Researcher: The target is a SnoaL-like domain-containing protein from Actinomycetes.

Target sequence: MSTPEQDAAAIRAVHDGWFAANVGLDVEKMLPFFPVGDGYLQFNLNGFVYHGAADKAKLWRNLTSVGVTITRIADLTEPDIQVFGDVALLTSEGEAELVLPTATGRLESSGATRFRNTEFLRRDDGAGNADWRIWHMHISEFAPEGQLKYGTE

Starting minibinder: MRRLSEEERFEEAARAMRELIKEMRRSGASEAEVAKAAIEFIEEVKKENREIAERLVKEFMRYFFF

Modelled complex:
């Protein structure tokens, strides 16, 4: 029986592994962080909803087919992790950079795109093994940089 | 007659790219076709203003990733 501390560490490893797998957009490295089957749900930054990791992988393969890649992804602050037995909530604020293939070479972004991230995890890989996986992800935009948060001074 | 600021030029380009993406998706283009068209749009902008094109690469993330 794992302790809450061991569970939080395992969940963090899943999150960190998922972030690292985005670099280079290698679909085979990206899939193991999600459950098998159709139970994964993503509310994606592009405004679409993806049902199942295989459904989401179609987007990754499309981007790979045109040569787009992520060069860096990182958390801006320490992720918050709350463990409730066999389920957990992870929230993070992250950023990523990408490169596009243009006719005259590679074009890098002028900086990182920031995003807000919520992950719901279960101790369940979708195949009957009690391994932590990301079952739901919701990604949203930050307010524009430099705007004061509504409700402050 | 007023010249557009760099920020106004960026906002016009970003809006144009967003409208291109929106129209192609509504017309049933695949994600790969839409992504390629957005890259070509950004490449045309790069010919006139590399700094604006680099900013549009950030916008590309918002329409295609995660």

Modeller: All structures and binding changes here are computed predictions, unconfirmed by measurement.

Researcher: Does the binder with p.Ala35Met and p.Phe65Val bind more tightly or more loosely than the starting design?

Modeller: More tightly, by prediction, so it becomes the baseline. In helix 2, Met35 packs against target Asn62, Leu63 and Val66, where alanine hardly reaches. In the tail, Val65 keeps part of phenylalanine's hydrophobic contact but loses its backbone hydrogen bond to target Asn44. Either swap could drive the gain.

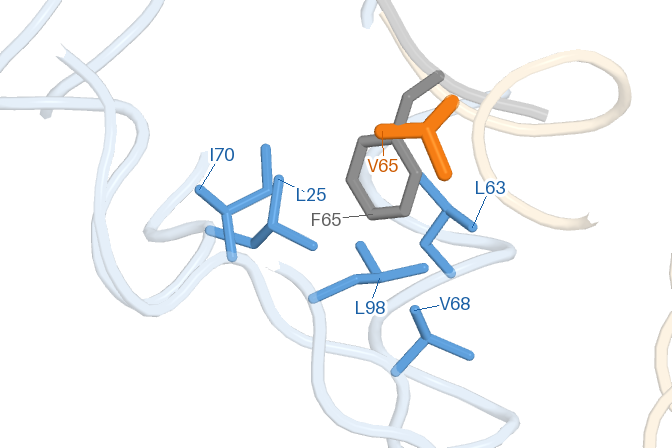
The p.Phe65Val swap near target Leu63, Ile70 and Leu98, with the old side chain gray, the new orange and target residues blue. Here and below, any dashes link polar atoms that lie close in one sampled model; only those that persist from model to model count as bonds in the text.

Researcher: Should I expect p.Val57Asn, p.Phe64Tyr and p.Phe66Lys to leave binding intact or change it?

Modeller: Expect a change, much for the worse. No reliable pose emerges. In the baseline, Val57 in helix 3 meets target Leu98, Leu100 and Leu107, while terminal Phe66 meets target Ile73, Phe115 and Ile139. Polar replacements probably suit these greasy surfaces poorly.

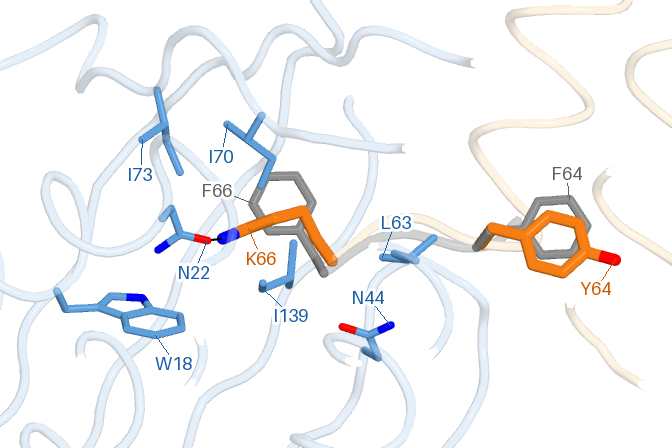
The p.Phe66Lys and p.Phe64Tyr swaps, with target Leu63, Ile73 and Ile139.

Researcher: Is the variant with p.Arg50His and p.Arg62Asp better, worse or the same?

Modeller: Worse, as modelled. Arg62's salt bridge to target Glu141 gives way to neighbouring negative charges, which likely repel. His50 also loses most of arginine's contact with target Leu107.

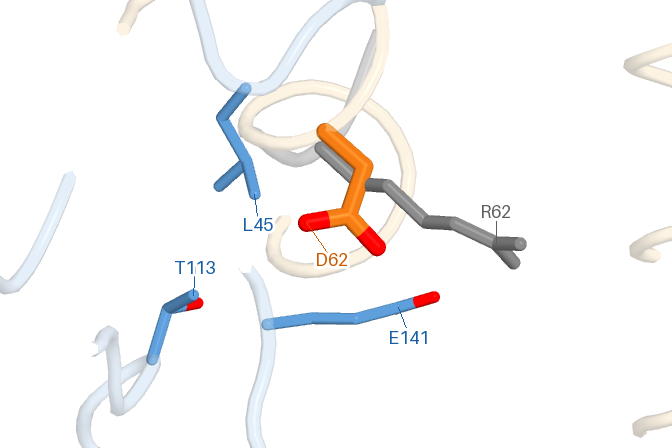
The p.Arg62Asp swap, with target Leu45, Thr113 and Glu141.

Researcher: How would binding shift with p.Glu43Met, p.Glu54Phe and p.Tyr63Ser?

Modeller: It is predicted to weaken sharply, with no dependable placement. Methionine cannot replace Glu43's hydrogen bonds to target Thr102 and Thr104, which may contribute, although the other swaps could too.

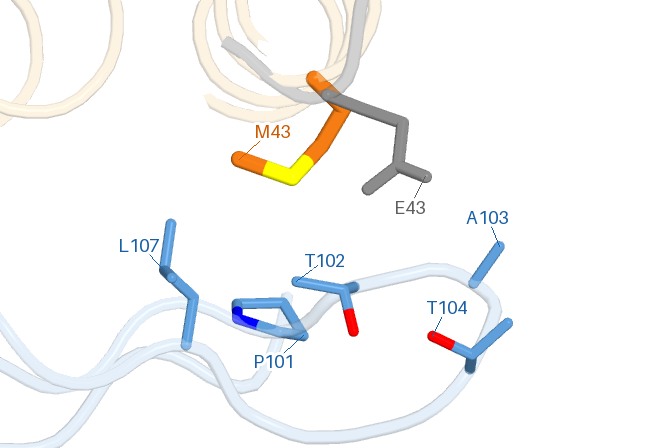
The p.Glu43Met swap, with target Thr102, Ala103 and Thr104.

Researcher: In what direction would p.Glu54Tyr, p.Met61Phe and p.Phe64Trp move binding?

Modeller: Steeply downward, in the prediction. Met61 lies against target strand residues including Ala96, Leu98 and Thr113, whereas Phe61 meets target Val68 and Leu100. Tyr54 loses the backbone hydrogen bond to target Ser110, and Trp64 leans on target Leu63. Together, the bulkier rings may unseat helix 3.

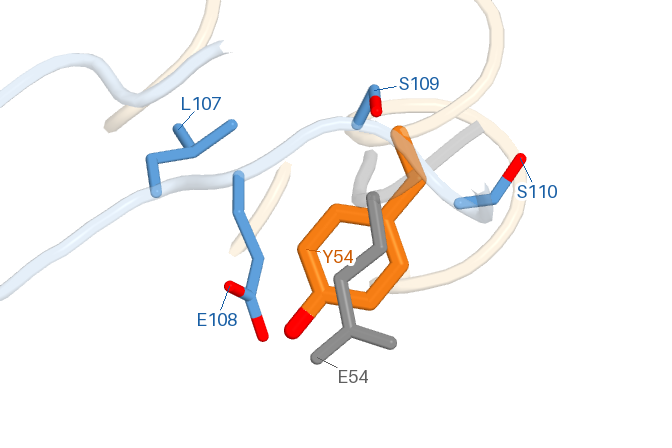
The p.Glu54Tyr swap, with target Leu107 and Ser110.

Researcher: Do p.Glu54Leu, p.Arg62Tyr and p.Phe66Ser make binding tighter or looser?

Modeller: Looser, as computed. Little Ser66 only grazes the pocket that phenylalanine occupies, probably leaving it underfilled. Tyr62 touches target Glu141 without a salt bridge, and Leu54 loses the backbone bond to target Ser110.

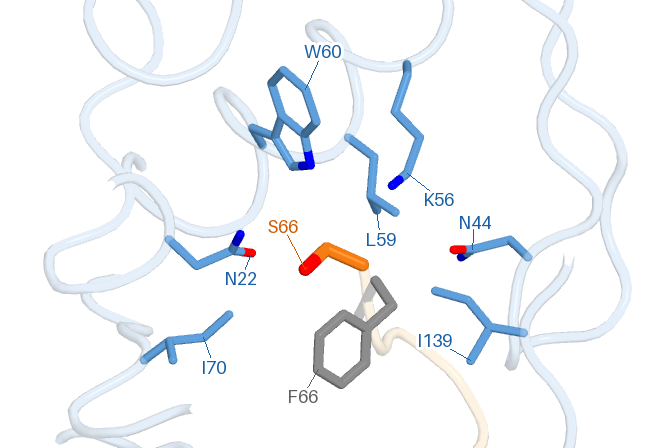
The p.Phe66Ser swap, with target Asn44, Lys56 and Ile139.

Researcher: Would p.Glu43Leu, p.Glu54Gly and p.Phe66Tyr leave binding intact?

Modeller: No, predicted binding worsens. Leu43 gives up the hydrogen bonds to target Thr102 and Thr104, while Gly54 keeps its backbone bond but loses its packing. Tyr66 reaches target Asn22 and leaves target Ala96 and Phe115, so the hydroxyl may shift the ring.

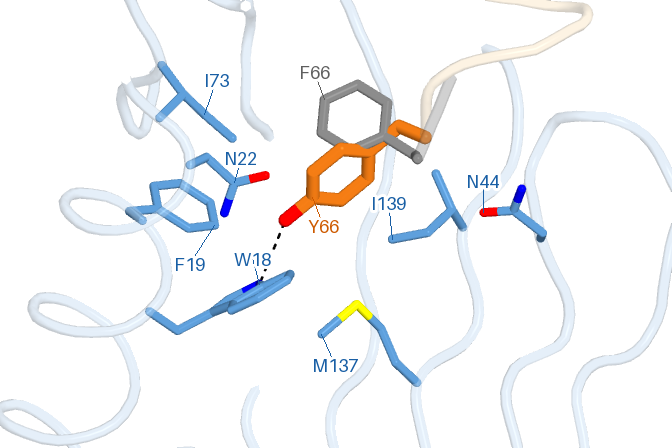
The p.Phe66Tyr swap, with target Asn22, Ile73 and Ile139.

Researcher: Are p.Glu43Ile, p.Arg55Met and p.Phe64Val better or worse than the baseline?

Modeller: Worse, by prediction. Val64 gains packing against target Leu63 and Leu98, and binder position 55 stays peripheral. Ile43 cannot hydrogen-bond to the target threonines through its side chain, a loss that may outweigh the added packing.

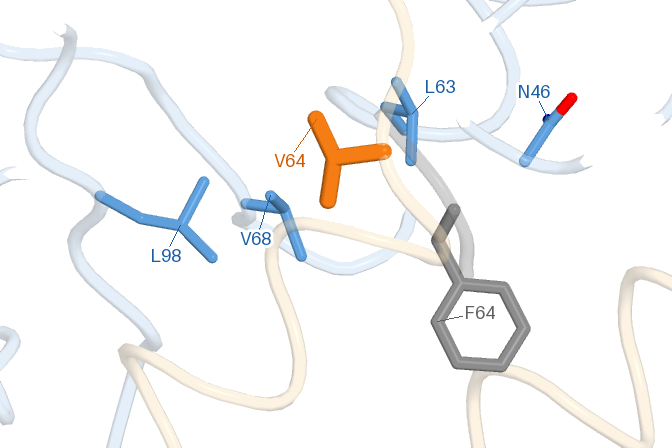
The p.Phe64Val swap, with target Leu63 and Leu98.

Researcher: How would binding shift with p.Lys36Arg and p.Arg62Lys?

Modeller: It is predicted to strengthen, and both swaps join the baseline. Lys62 keeps the salt bridge to target Glu141, adding contact with target Leu45 and a backbone hydrogen bond to target Asn46. Arg36 rests on target Val66, as lysine does. The contacts point toward Lys62, but neither swap is tested alone.

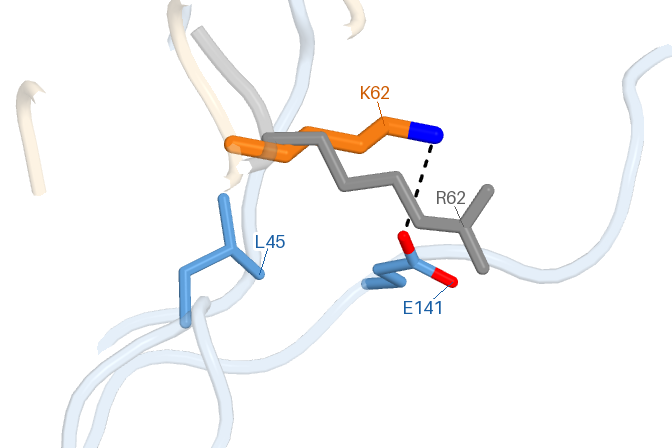
The p.Arg62Lys swap, with target Leu45 and Glu141.

Researcher: In what direction, if any, would p.Glu54Asn and p.Arg55Leu move binding?

Modeller: Modelled binding stays about level, so the baseline stands. Asn54 loses the backbone bond to target Ser110 but packs against target Ser109 and Ser110, perhaps compensating. Leu55, like arginine, only skims the target.

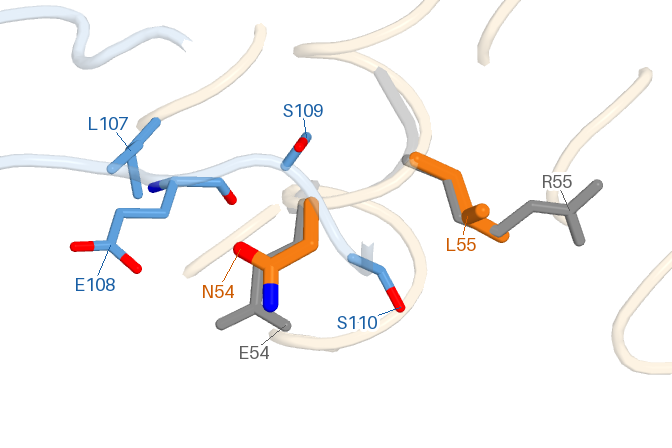
The p.Glu54Asn and p.Arg55Leu swaps, with target Ser109 and Ser110.

Researcher: Is binding tighter or looser with p.Glu43Gln, p.Lys46Glu and p.Val57Asn?

Modeller: Looser, in the prediction. Gln43 and Glu46 both lose hydrogen bonds to target Thr104. Asn57 bonds to the backbone of target Leu98 and Glu108 but gives up some leucine packing. The new bonds probably do not repay burying a polar amide.

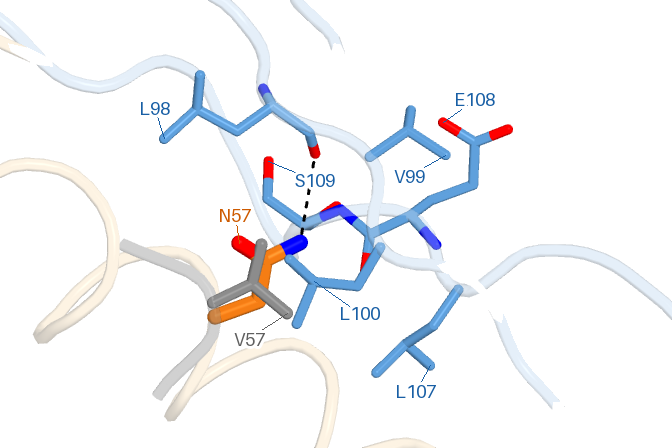
The p.Val57Asn swap, with target Leu98, Leu100 and Glu108.

Researcher: Should I expect p.Val57Asp and p.Phe64Ile to change binding?

Modeller: Yes, expect it to worsen greatly, with no trustworthy pose. Phe64 has only glancing contacts in the baseline, so the likelier cause is Asp57 bringing a charge to the target's leucine cluster.

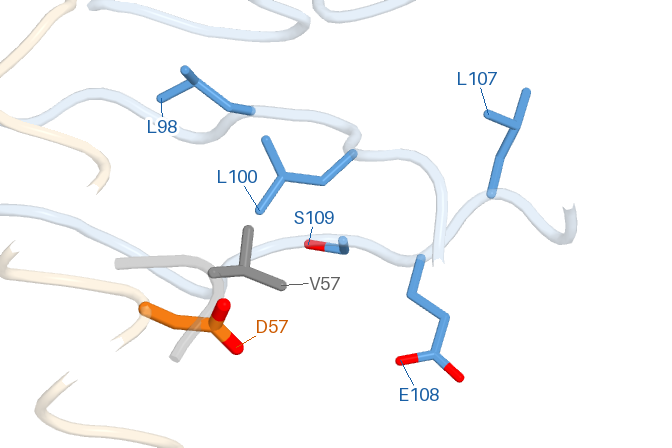
The p.Val57Asp swap, with target Leu98, Leu100 and Leu107.

Researcher: Is the variant with p.Val57Met and p.Phe66Gln better, worse or the same?

Modeller: Far worse, as computed, and its placement is uncertain. Methionine is hydrophobic but may be too long for valine's niche, while glutamine removes the aromatic ring from the target's pocket.

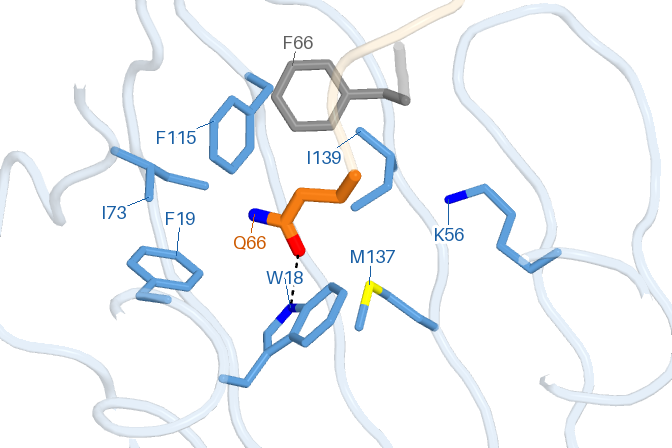
The p.Phe66Gln swap, with target Ile73, Phe115 and Ile139.

Researcher: How would binding shift with p.Glu31Lys and p.Lys46Pro?

Modeller: It is predicted to weaken greatly. Lys31 loses glutamate's hydrogen bond to target Asn62. Pro46 loses lysine's bond to target Thr104 and its packing against target Leu107. Lacking a backbone amide hydrogen, proline may also disturb helix 2.

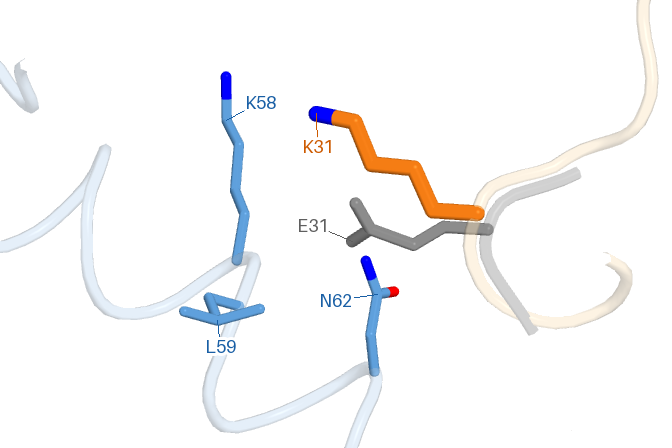
The p.Glu31Lys swap, with target Lys58, Leu59 and Asn62.

Researcher: Which way would p.Glu31Lys with p.Phe66Asn move binding?

Modeller: Far downward, by prediction, with no settled pose. Asparagine probably cannot replace phenylalanine's hydrophobic packing, but Lys31 appears in the previous variant too and may share responsibility.

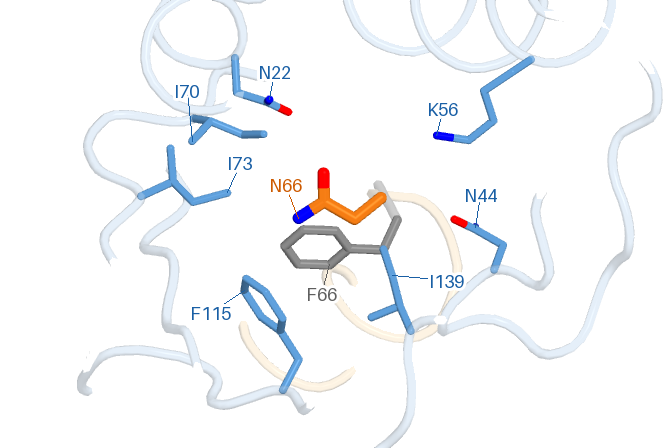
The p.Phe66Asn swap, with target Asn44, Ile73 and Phe115.

Researcher: Do p.Ile39Leu, p.Lys58Val and p.Phe66Trp tighten or loosen binding?

Modeller: They loosen modelled binding greatly. Trp66 still occupies the pocket and adds a hydrogen bond to target Asn22, Leu39 stays against target Leu100 and Pro101, and Val58 loses lysine's bond to the backbone of target Ala112. The contacts do not explain so large a drop.

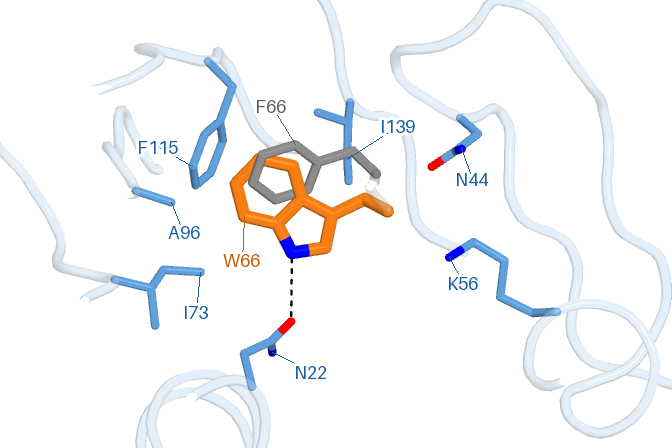
The p.Phe66Trp swap, with target Asn22, Phe115 and Ile139.

Researcher: Would p.Arg55Met and p.Val57Ala leave binding intact or change it?

Modeller: They change predicted binding for the worse. Ala57 meets target Ser110 but loses valine's contacts with the target leucines, suggesting it is too small. Binder position 55 has little contact either way.

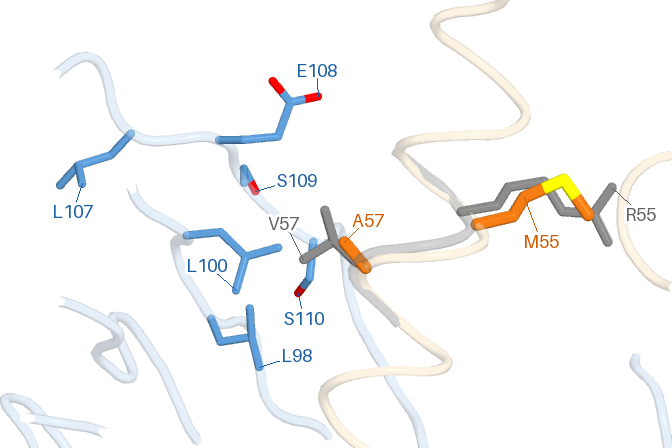
The p.Val57Ala and p.Arg55Met swaps, with target Leu98, Leu107 and Ser110.

Researcher: Are p.Glu54Lys, p.Tyr63Leu and p.Val65Gly better, worse or the same for binding?

Modeller: Better, as predicted, and all three enter the baseline. Lys54 keeps the backbone bond to target Ser110 and adds packing against target Leu107 and Ser109, plausibly through its long aliphatic stem. Gly65 trades hydrophobic contacts for a backbone bond to target Asn44, perhaps helped by flexibility. Leu63 loses a backbone bond to target Asn46. The contributions cannot be separated.

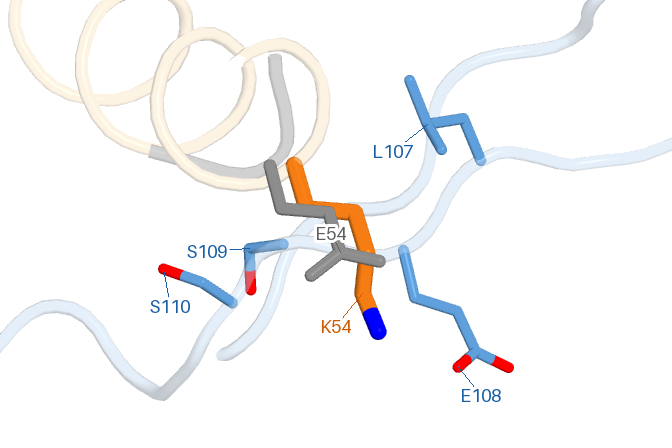
The p.Glu54Lys swap, with target Leu107, Ser109 and Ser110.

Researcher: How would binding shift with p.Lys58Gln and p.Met61Leu?

Modeller: It is predicted to hold roughly steady, so neither is kept. Where lysine only brushes the target, Gln58 hydrogen-bonds to target Ser110, Gly111 and Ala112, and Leu61 adds contact with target Ala96. Losing the binder's Lys62 salt bridge and Gly65 backbone bond may offset these gains.

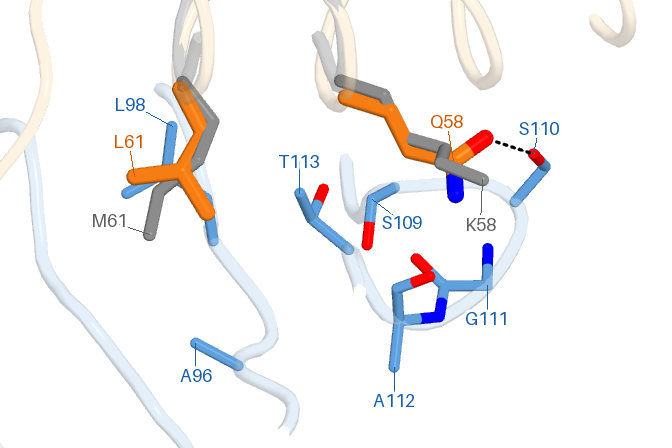
The p.Lys58Gln and p.Met61Leu swaps, with target Ala96, Ser110 and Ala112.

Researcher: Which design is best overall?

Modeller: The one carrying p.Ala35Met, p.Lys36Arg, p.Glu54Lys, p.Arg62Lys, p.Tyr63Leu and p.Phe65Gly. It is predicted to bind far better than the start, with a confidently modelled interface.

Final sequence: MRRLSEEERFEEAARAMRELIKEMRRSGASEAEVMRAAIEFIEEVKKENREIAKRLVKEFMKLFGF

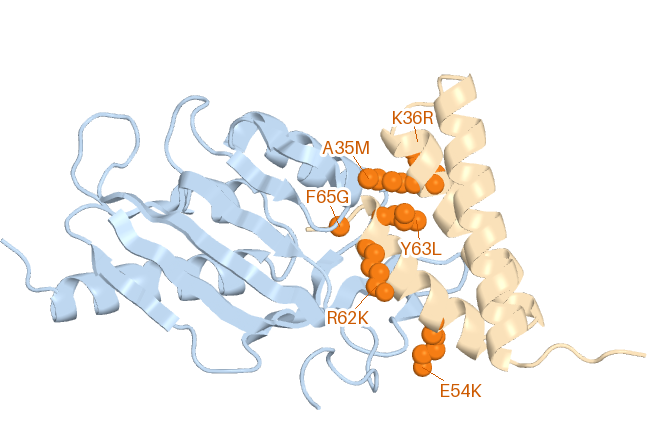
The final complex, with the target pale blue, the binder pale orange and side chains that differ from the start as orange spheres.

Researcher: What does this target want from a binder?

Modeller: The predictions favor two hydrophobic anchors: a compact valine at binder position 57 against target Leu98, Leu100 and Leu107, and phenylalanine at 66 among target Ile73, Phe115 and Ile139. Binder Met35, Ile39, Phe60 and Met61 extend the nonpolar surface.

Around it, they favor hydrogen bonds from binder Glu31 to target Asn62, and from binder Glu43 and Lys46 to the target's Thr102 to Thr104 loop. A positive residue at binder position 62 complements target Glu141. Lysine fits at binder position 54, and 65 can do without a side chain.

Because the swaps come in groups, the cautions are inferences. In the binder, avoid polar or differently sized residues at 57, replacements for Phe66 even when aromatic, nonpolar residues at 43, lysine at 31, proline at 46 and a negative charge at 62.